Designing a nanobody against an anti-sigma factor antagonist

The target is an anti-sigma factor antagonist from an unclassified Kitasatospora.

Target sequence: MTGRASTGGLLAVSCSEERDGVVVCTVNGALDVQTAETLQGALRPRLAATPPPEVLAVDLRGVGFCDSTGLNALLLLRSEAERAGTSLRLAGVRPRVWRVLDTTETATMFAVHARAADIRPARTRSGAG

Starting nanobody, numbered sequentially along the chain: EVQLVESGGGLVQAGESLRLSCAASGSIGGVLREGWYRQPPGKQREGVAAILRDGRLEYAESVKGRFAISKANAKNTVYLQMNSLRPEDTAVYYCKVLRRFDVYWGQGTQVTVSS

Predicted structure:
């Protein structure tokens, strides 16, 4: 039994090992009242790691629906991440979910990338001149 | 925008101490994590010490008990006190600031520990 069970709105979350300070958690399913706790339960342990990762990327390519409860769960997780010193980032946001972010004016509250693979440690800008 | 400048590196004998400073060019808001990394000659950059937003301090196992990280908020400056230095601490030391949208690195300061 390797999957996660949830009622009414199956949500599966699979998180990578930390690589270069980045953990990628891939989410499949709907983000709503029935799945918000499943999302939070899967991500919070990564934020409680010692040390926590620098970046926690939430890959939403498998998420076709997000309501206000799902959005609130993401916002709470971002706040929890930031208190732990982690940058929570979104990737693969599909058009329907993007519309929710845009219409609620929360899109600017997240660092959003087209793909999780685009998330990398920032290039060093300090120069030897 | 924000520039980080390390200072305080140098050549010292094993067992001696150094204090590194990382001064930010301006006020920094939204800091999630700030700390020090080092790159030994010919090796990959590795984490040394960090201050997390919630105030926790994290250290690499190899430096626990010898190094201490601190911050003077009024000066926008993060410090790394390095005691009981060993030749294997020889590296270029970089400070790093993590925010929600961006990461800043300093240019680095050389620390060389002779036996």
């Amino acid at each position: 039994m390797t999957g996660r069970a949830s009622t009414g709105g199956l949500l599966a979350v699979s998180c990578s090992e930390e690589r270069d300070g980045v953990v990628v958690c891939t989410v499949n399913g709907a983000l709503d009242v029935q799945t918000a706790e499943t999302l939070q339960g899967a991500l919070r342990p990564r934020l409680a790691a010692t040390p926590p990762p620098e970046v926690l990327a939430v890959d939403l390519r498998g998420v076709g629906f997000c309501d206000s409860t799902g959005l609130n769960a993401l916002l709470l997780l971002r706040s929890e991440a930031e208190r732990a010193g982690t940058s929570l980032r979104l990737a693969g946001v599909r058009p329907r979910v993007w519309r929710v972010l845009d219409t609620t004016e929360t899109a600017t509250m997240f660092a959003v990338h087209a793909r999780a693979a685009d998330i990398r440690p920032a290039r060093t800008r300090s120069g030897a001149g | 925008e924000v520039q980080l400048v390390e200072s305080g590196g140098g050549l010292v004998q094993a067992g001696e101490s150094l204090r590194l400073s990382c001064a930010a060019s301006g006020s920094i808001g939204g800091v999630l994590r700030e700390g020090w990394y080092r790159q030994p000659p010919g090796k990959q950059r590795e984490g040394v010490a960090a201050i997390l937003r919630d105030g926790r301090l994290e250290y690499a196992e190899s430096v626990k008990g010898r190094f201490a990280i601190s911050k003077a908020n009024a000066k926008n400056t993060v410090y790394l006190q390095m005691n009981s230095l060993r030749p294997e601490d020889t590296a270029v030391y970089y400070c790093k600031v993590l925010r929600r949208f961006d990461v800043y690195w300093g240019q680095g300061t050389q620390v060389t520990v002779s036996s």

Every structure and every change in binding here comes from computation, not measurement.

1. In the binder's CDR3, R100 forms a salt bridge with target E82, lies against the like-charged R78, and hydrogen-bonds with S87 and M109. Would R to Y at position 100 be expected to raise or lower binding? Lower it, most likely. The mutant cannot be placed reliably, perhaps because tyrosine has no charge to offer E82. The starting design remains the incumbent, our best so far.

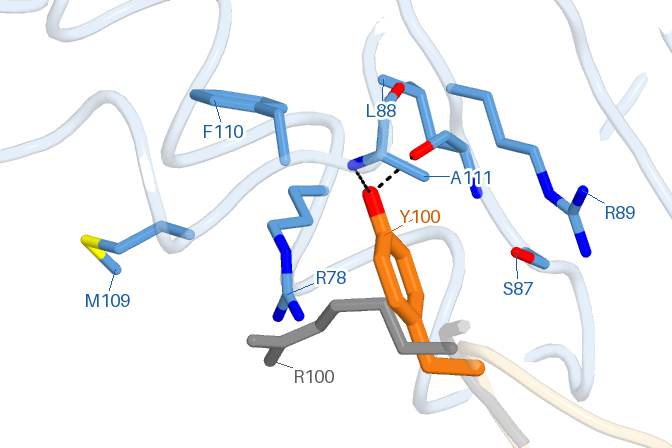
R to Y at position 100 near target R78, S87 and M109, with the old side chain gray, the new one orange and target residues blue. In every panel, a dashed line is a polar contact in that particular model; some don't hold up in repeat predictions, and the text doesn't count them.

2. Binder R33, in CDR1, hydrogen-bonds to the backbone of target P52, P53 and G85, while R56, in CDR2, only grazes the target. Is predicted binding worse or better with R to K at positions 33 and 100, plus R to Y at position 56? Much worse, with no dependable pose. Lysine keeps the charge but lacks arginine's broad hydrogen-bonding tip, a possible cause that this combination cannot isolate.

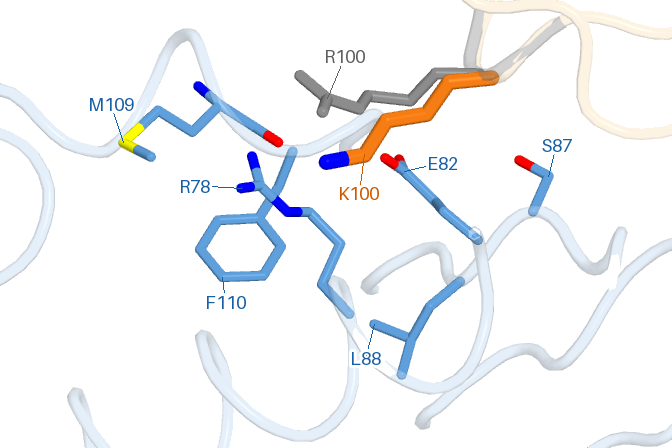
R to K at position 100, laid onto the earlier pose, near target R78, E82 and M109.

3. Binder L32, in CDR1, rests against target E82, G85 and S87, and binder L98, in CDR3, against target E54. What follows from L to Q at position 32, L to P at position 98 and R to S at position 100? Modelled binding becomes far weaker, and the pose is uncertain. Lost nonpolar contact, a constrained loop or the missing salt bridge could each contribute.

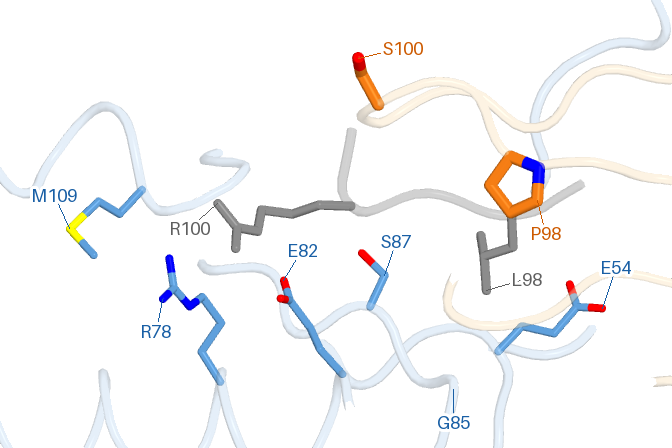
R to S at position 100 and L to P at position 98, laid onto the earlier pose, near target E54, R78 and E82.

4. In CDR3, binder F101 lies against target F110 and A111. How does the mutant with F to Y at position 101 compare with the incumbent? It is predicted to bind far more weakly. No trustworthy complex emerges, but this nonpolar patch may have neither room nor a partner for the added hydroxyl.

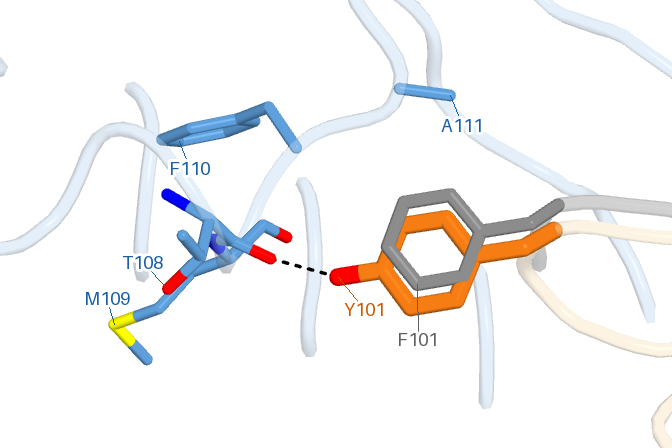
F to Y at position 101 beside target F110 and A111.

5. Return to binder R100 and its bridge to target E82. Is R to L at position 100 predicted to raise or lower binding? Most likely lower it, and sharply. The pose is unresolved. Leucine avoids repulsion from target R78, but arginine's reach and polar bonds seem to matter more, as the tyrosine mutant also suggests.

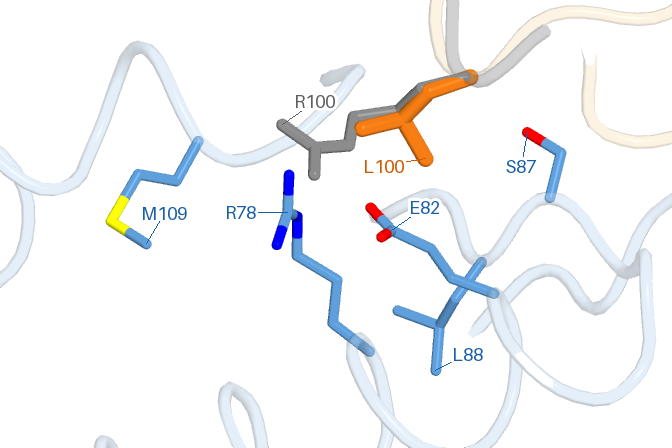
R to L at position 100 near target R78, E82 and M109.

6. Binder V103, in CDR3, touches target A122. Is computed binding worse or better with V to F at position 103? Far worse. With no reliable structure to inspect, we can only suspect that the ring is too bulky for this spot.

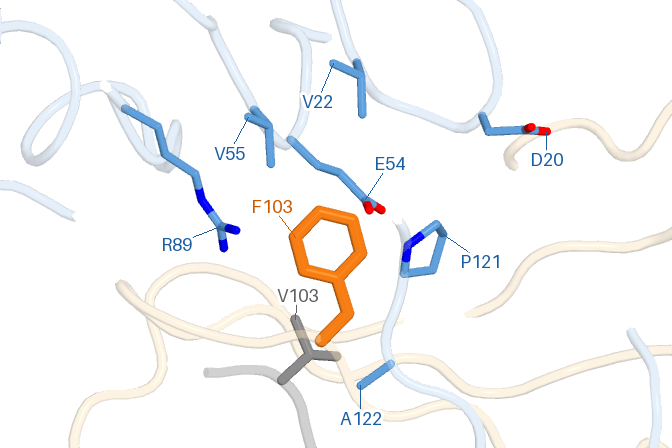
V to F at position 103 near target E54, R89 and A122.

7. In CDR2, binder L52 leans on target P52. What does L to K at position 52 do to modelled binding? Binding is predicted to become much weaker, and the nanobody finds no convincing placement. A charge is probably costly beside the nonpolar proline ring.

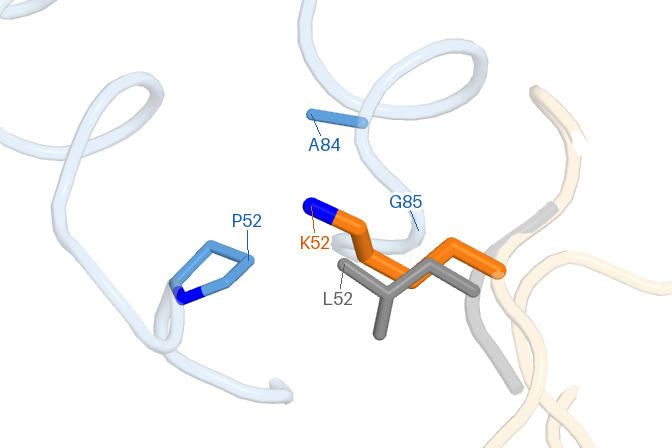
L to K at position 52 near target P52, A84 and G85.

8. Take the same leucine, again against target P52. How does the mutant with L to M at position 52 compare? It is predicted to bind far more tightly. Methionine keeps that contact and reaches target A84 and G85, while binder E58 gains target T50. Long and flexible like lysine, but uncharged, it plausibly fills the space without burying a charge. This mutant becomes the incumbent.

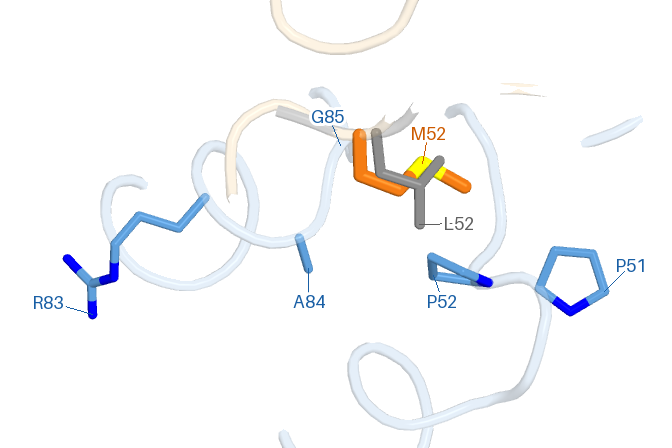
L to M at position 52 near target P52, A84 and G85.

9. Within the binder's CDR3, L98 meets target E54, F101 meets target F110 and A111, and D102 has no steady partner. Would L to D at position 98, F to W at position 101 and D to E at position 102 be expected to raise or lower binding? Lower it greatly, by prediction, leaving no credible pose. An acid beside target E54 and a larger ring beside F110 are both suspects.

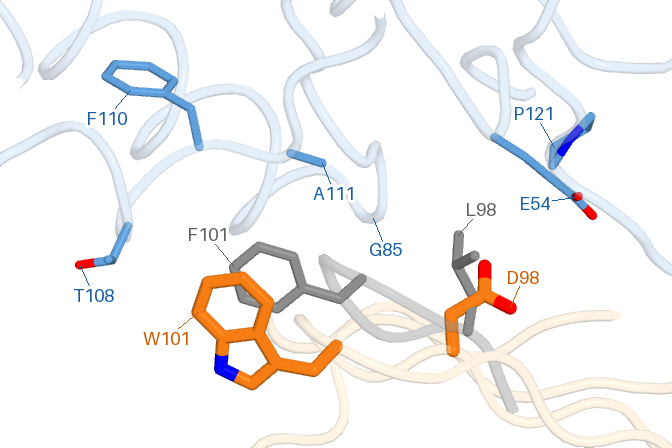
F to W at position 101 and L to D at position 98, laid onto the earlier pose, near target E54, F110 and A111.

10. Binder R53, in CDR2, lies along target E82 and R83, forming a salt bridge with E82. Is computed binding worse or better with R to K at position 53? Neither; it is predicted to be about the same. Lysine still touches both residues but loses the bridge, which therefore seems dispensable. The incumbent keeps its arginine.

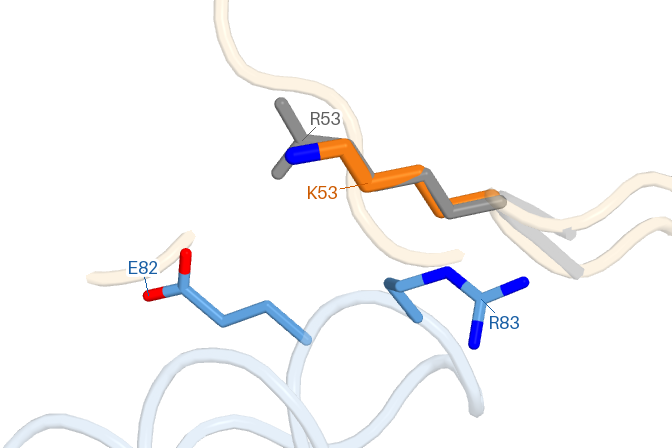
R to K at position 53 beside target E82 and R83.

11. Besides bonding to the target backbone at P52, P53 and G85, binder R33 presses against target E54. What is the consequence of R to N at position 33? Computed binding becomes far weaker, with no settled pose. Asparagine can donate hydrogen bonds, but is probably too short to span these partners.

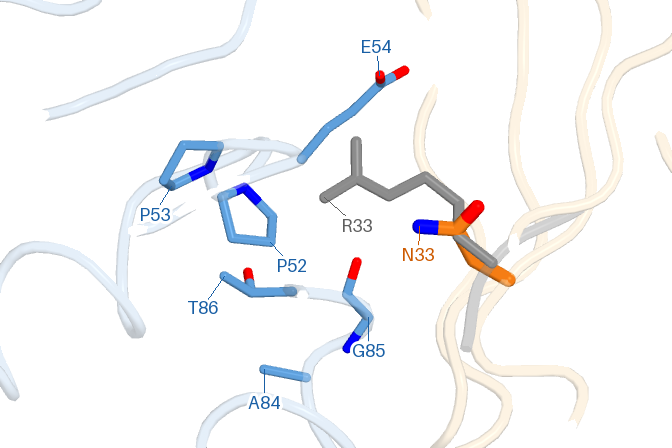
R to N at position 33, laid onto the earlier pose, near target P52, P53, E54 and G85.

12. In CDR2, binder E58 contacts target T50 and P51. How does the mutant with E to Y at position 58 fare against the incumbent? It is expected to bind more tightly. Tyrosine extends the contact to target P52, although binder M52 loses touch with that proline. Aromatic rings sit well against prolines, which may explain the gain. The new incumbent carries both M52 and Y58.

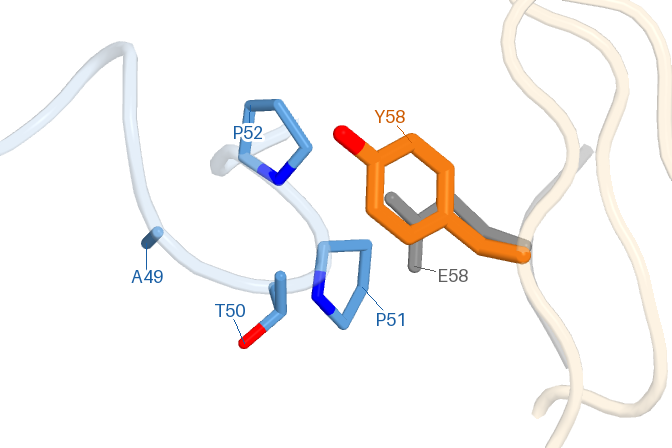
E to Y at position 58 beside target T50, P51 and P52.

13. Binder D54, in CDR2, rests against target R83, and their backbones share a hydrogen bond. Would D to T at position 54 be predicted to raise or lower binding? Lower it, most likely. Threonine only brushes R83, the backbone bond disappears, and binder M52 loses target A84 and G85. Branching close to the backbone may disturb the shape of this loop.

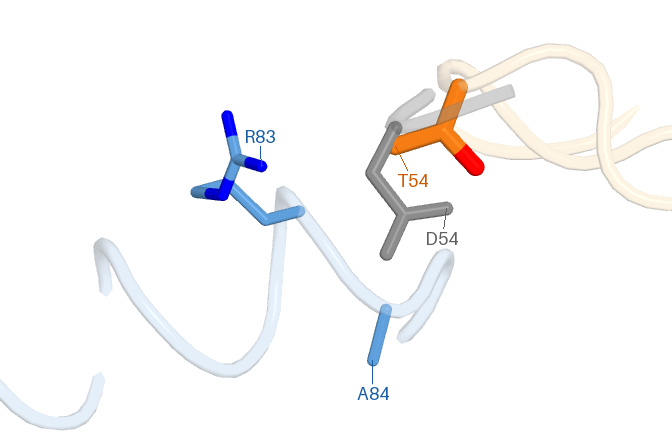
D to T at position 54 beside target R83 and A84.

14. Binder K96, in CDR3, forms a salt bridge with target E54, while binder L32 and R100 both contact target E82. Is modelled binding worse or better with L to Q at position 32, K to Y at position 96 and R to L at position 100? Much worse, and the placement is unreliable. Leucine at 100 was already damaging alone, so we learn little about the other substitutions.

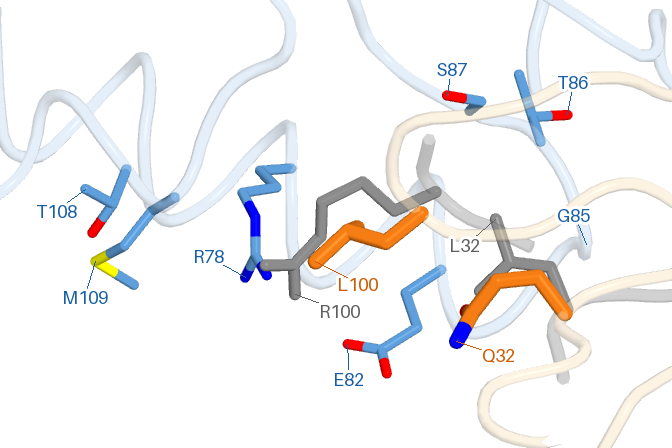
R to L at position 100 and L to Q at position 32 near target R78, E82 and S87.

15. Binder D54 holds target R83, binder R99 in CDR3 skims target S87, and binder V103 touches target A122. What follows from D to N at position 54, R to K at position 99 and V to D at position 103? Predicted binding becomes stronger. N54 keeps the backbone bond and adds a side-chain hydrogen bond to the backbone of R83. K99 makes only glancing contact, and M52 regains target P52. D103 forms a salt bridge with target R120, though it lies near the like-charged target E54, and binder K96 now sits near R120. The new polar bonds may outweigh these repulsions, but no single substitution can claim the credit. All three are carried forward.

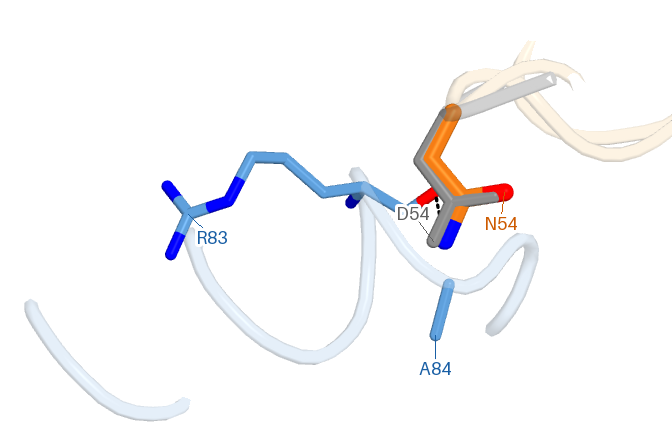
D to N at position 54 beside target R83 and A84.

16. Binder L32 lies against target E82, G85 and S87, binder R33 bonds to the target backbone, and Y104 in CDR3 has no lasting contact. How does a mutant with L to Y at position 32, R to K at position 33 and Y to H at position 104 compare? It is predicted to bind far more weakly and has no secure pose. Losing R33 is a plausible cause, as with asparagine, though crowding at position 32 could contribute. The incumbent stands.

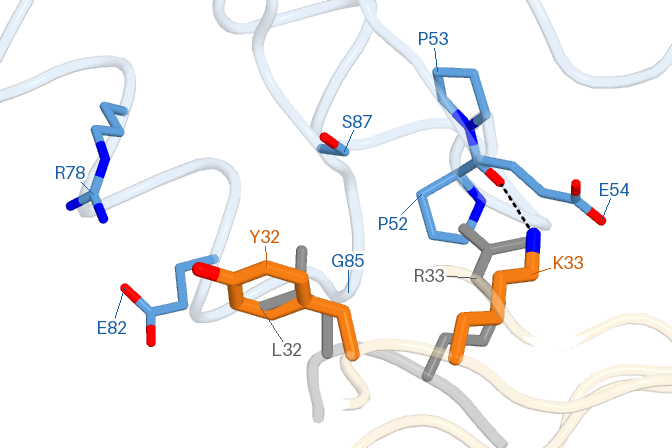
R to K at position 33 and L to Y at position 32 near target P52, P53, E82 and G85.

The best design overall is mutant 15, which differs from the start by M52, N54, Y58, K99 and D103. It is predicted to bind far better than the starting nanobody, with a confidently modelled interface.

Final sequence: EVQLVESGGGLVQAGESLRLSCAASGSIGGVLREGWYRQPPGKQREGVAAIMRNGRLYYAESVKGRFAISKANAKNTVYLQMNSLRPEDTAVYYCKVLKRFDDYWGQGTQVTVSS

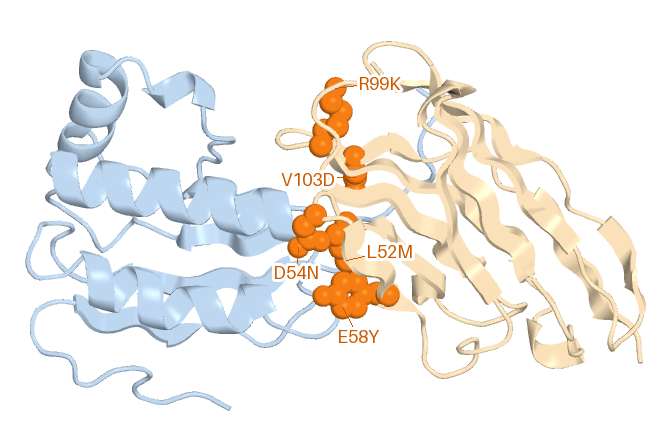
The final complex, with the target pale blue, the binder pale orange and the side chains that differ from the start as orange spheres.

What, then, does this target want? The predictions favor keeping binder R33 for the backbone around target P52, P53 and G85, R100 for target E82 and S87, and F101 for target F110 and A111. They favor a flexible, uncharged methionine at binder position 52 and an aromatic ring at 58, along the target's proline-rich loop. Asparagine at 54 and aspartate at 103 appear to suit target R83 and R120, though they were tested only together, alongside K99. Binder L32 contacts target E82, G85 and S87, and binder Y37, K96 and L98 surround target E54, but none was changed alone. Position 53 accepts either arginine or lysine.

The predictions argue against replacing the arginines at binder positions 33 and 100, enlarging F101, or introducing lysine at 52, threonine at 54 or phenylalanine at 103.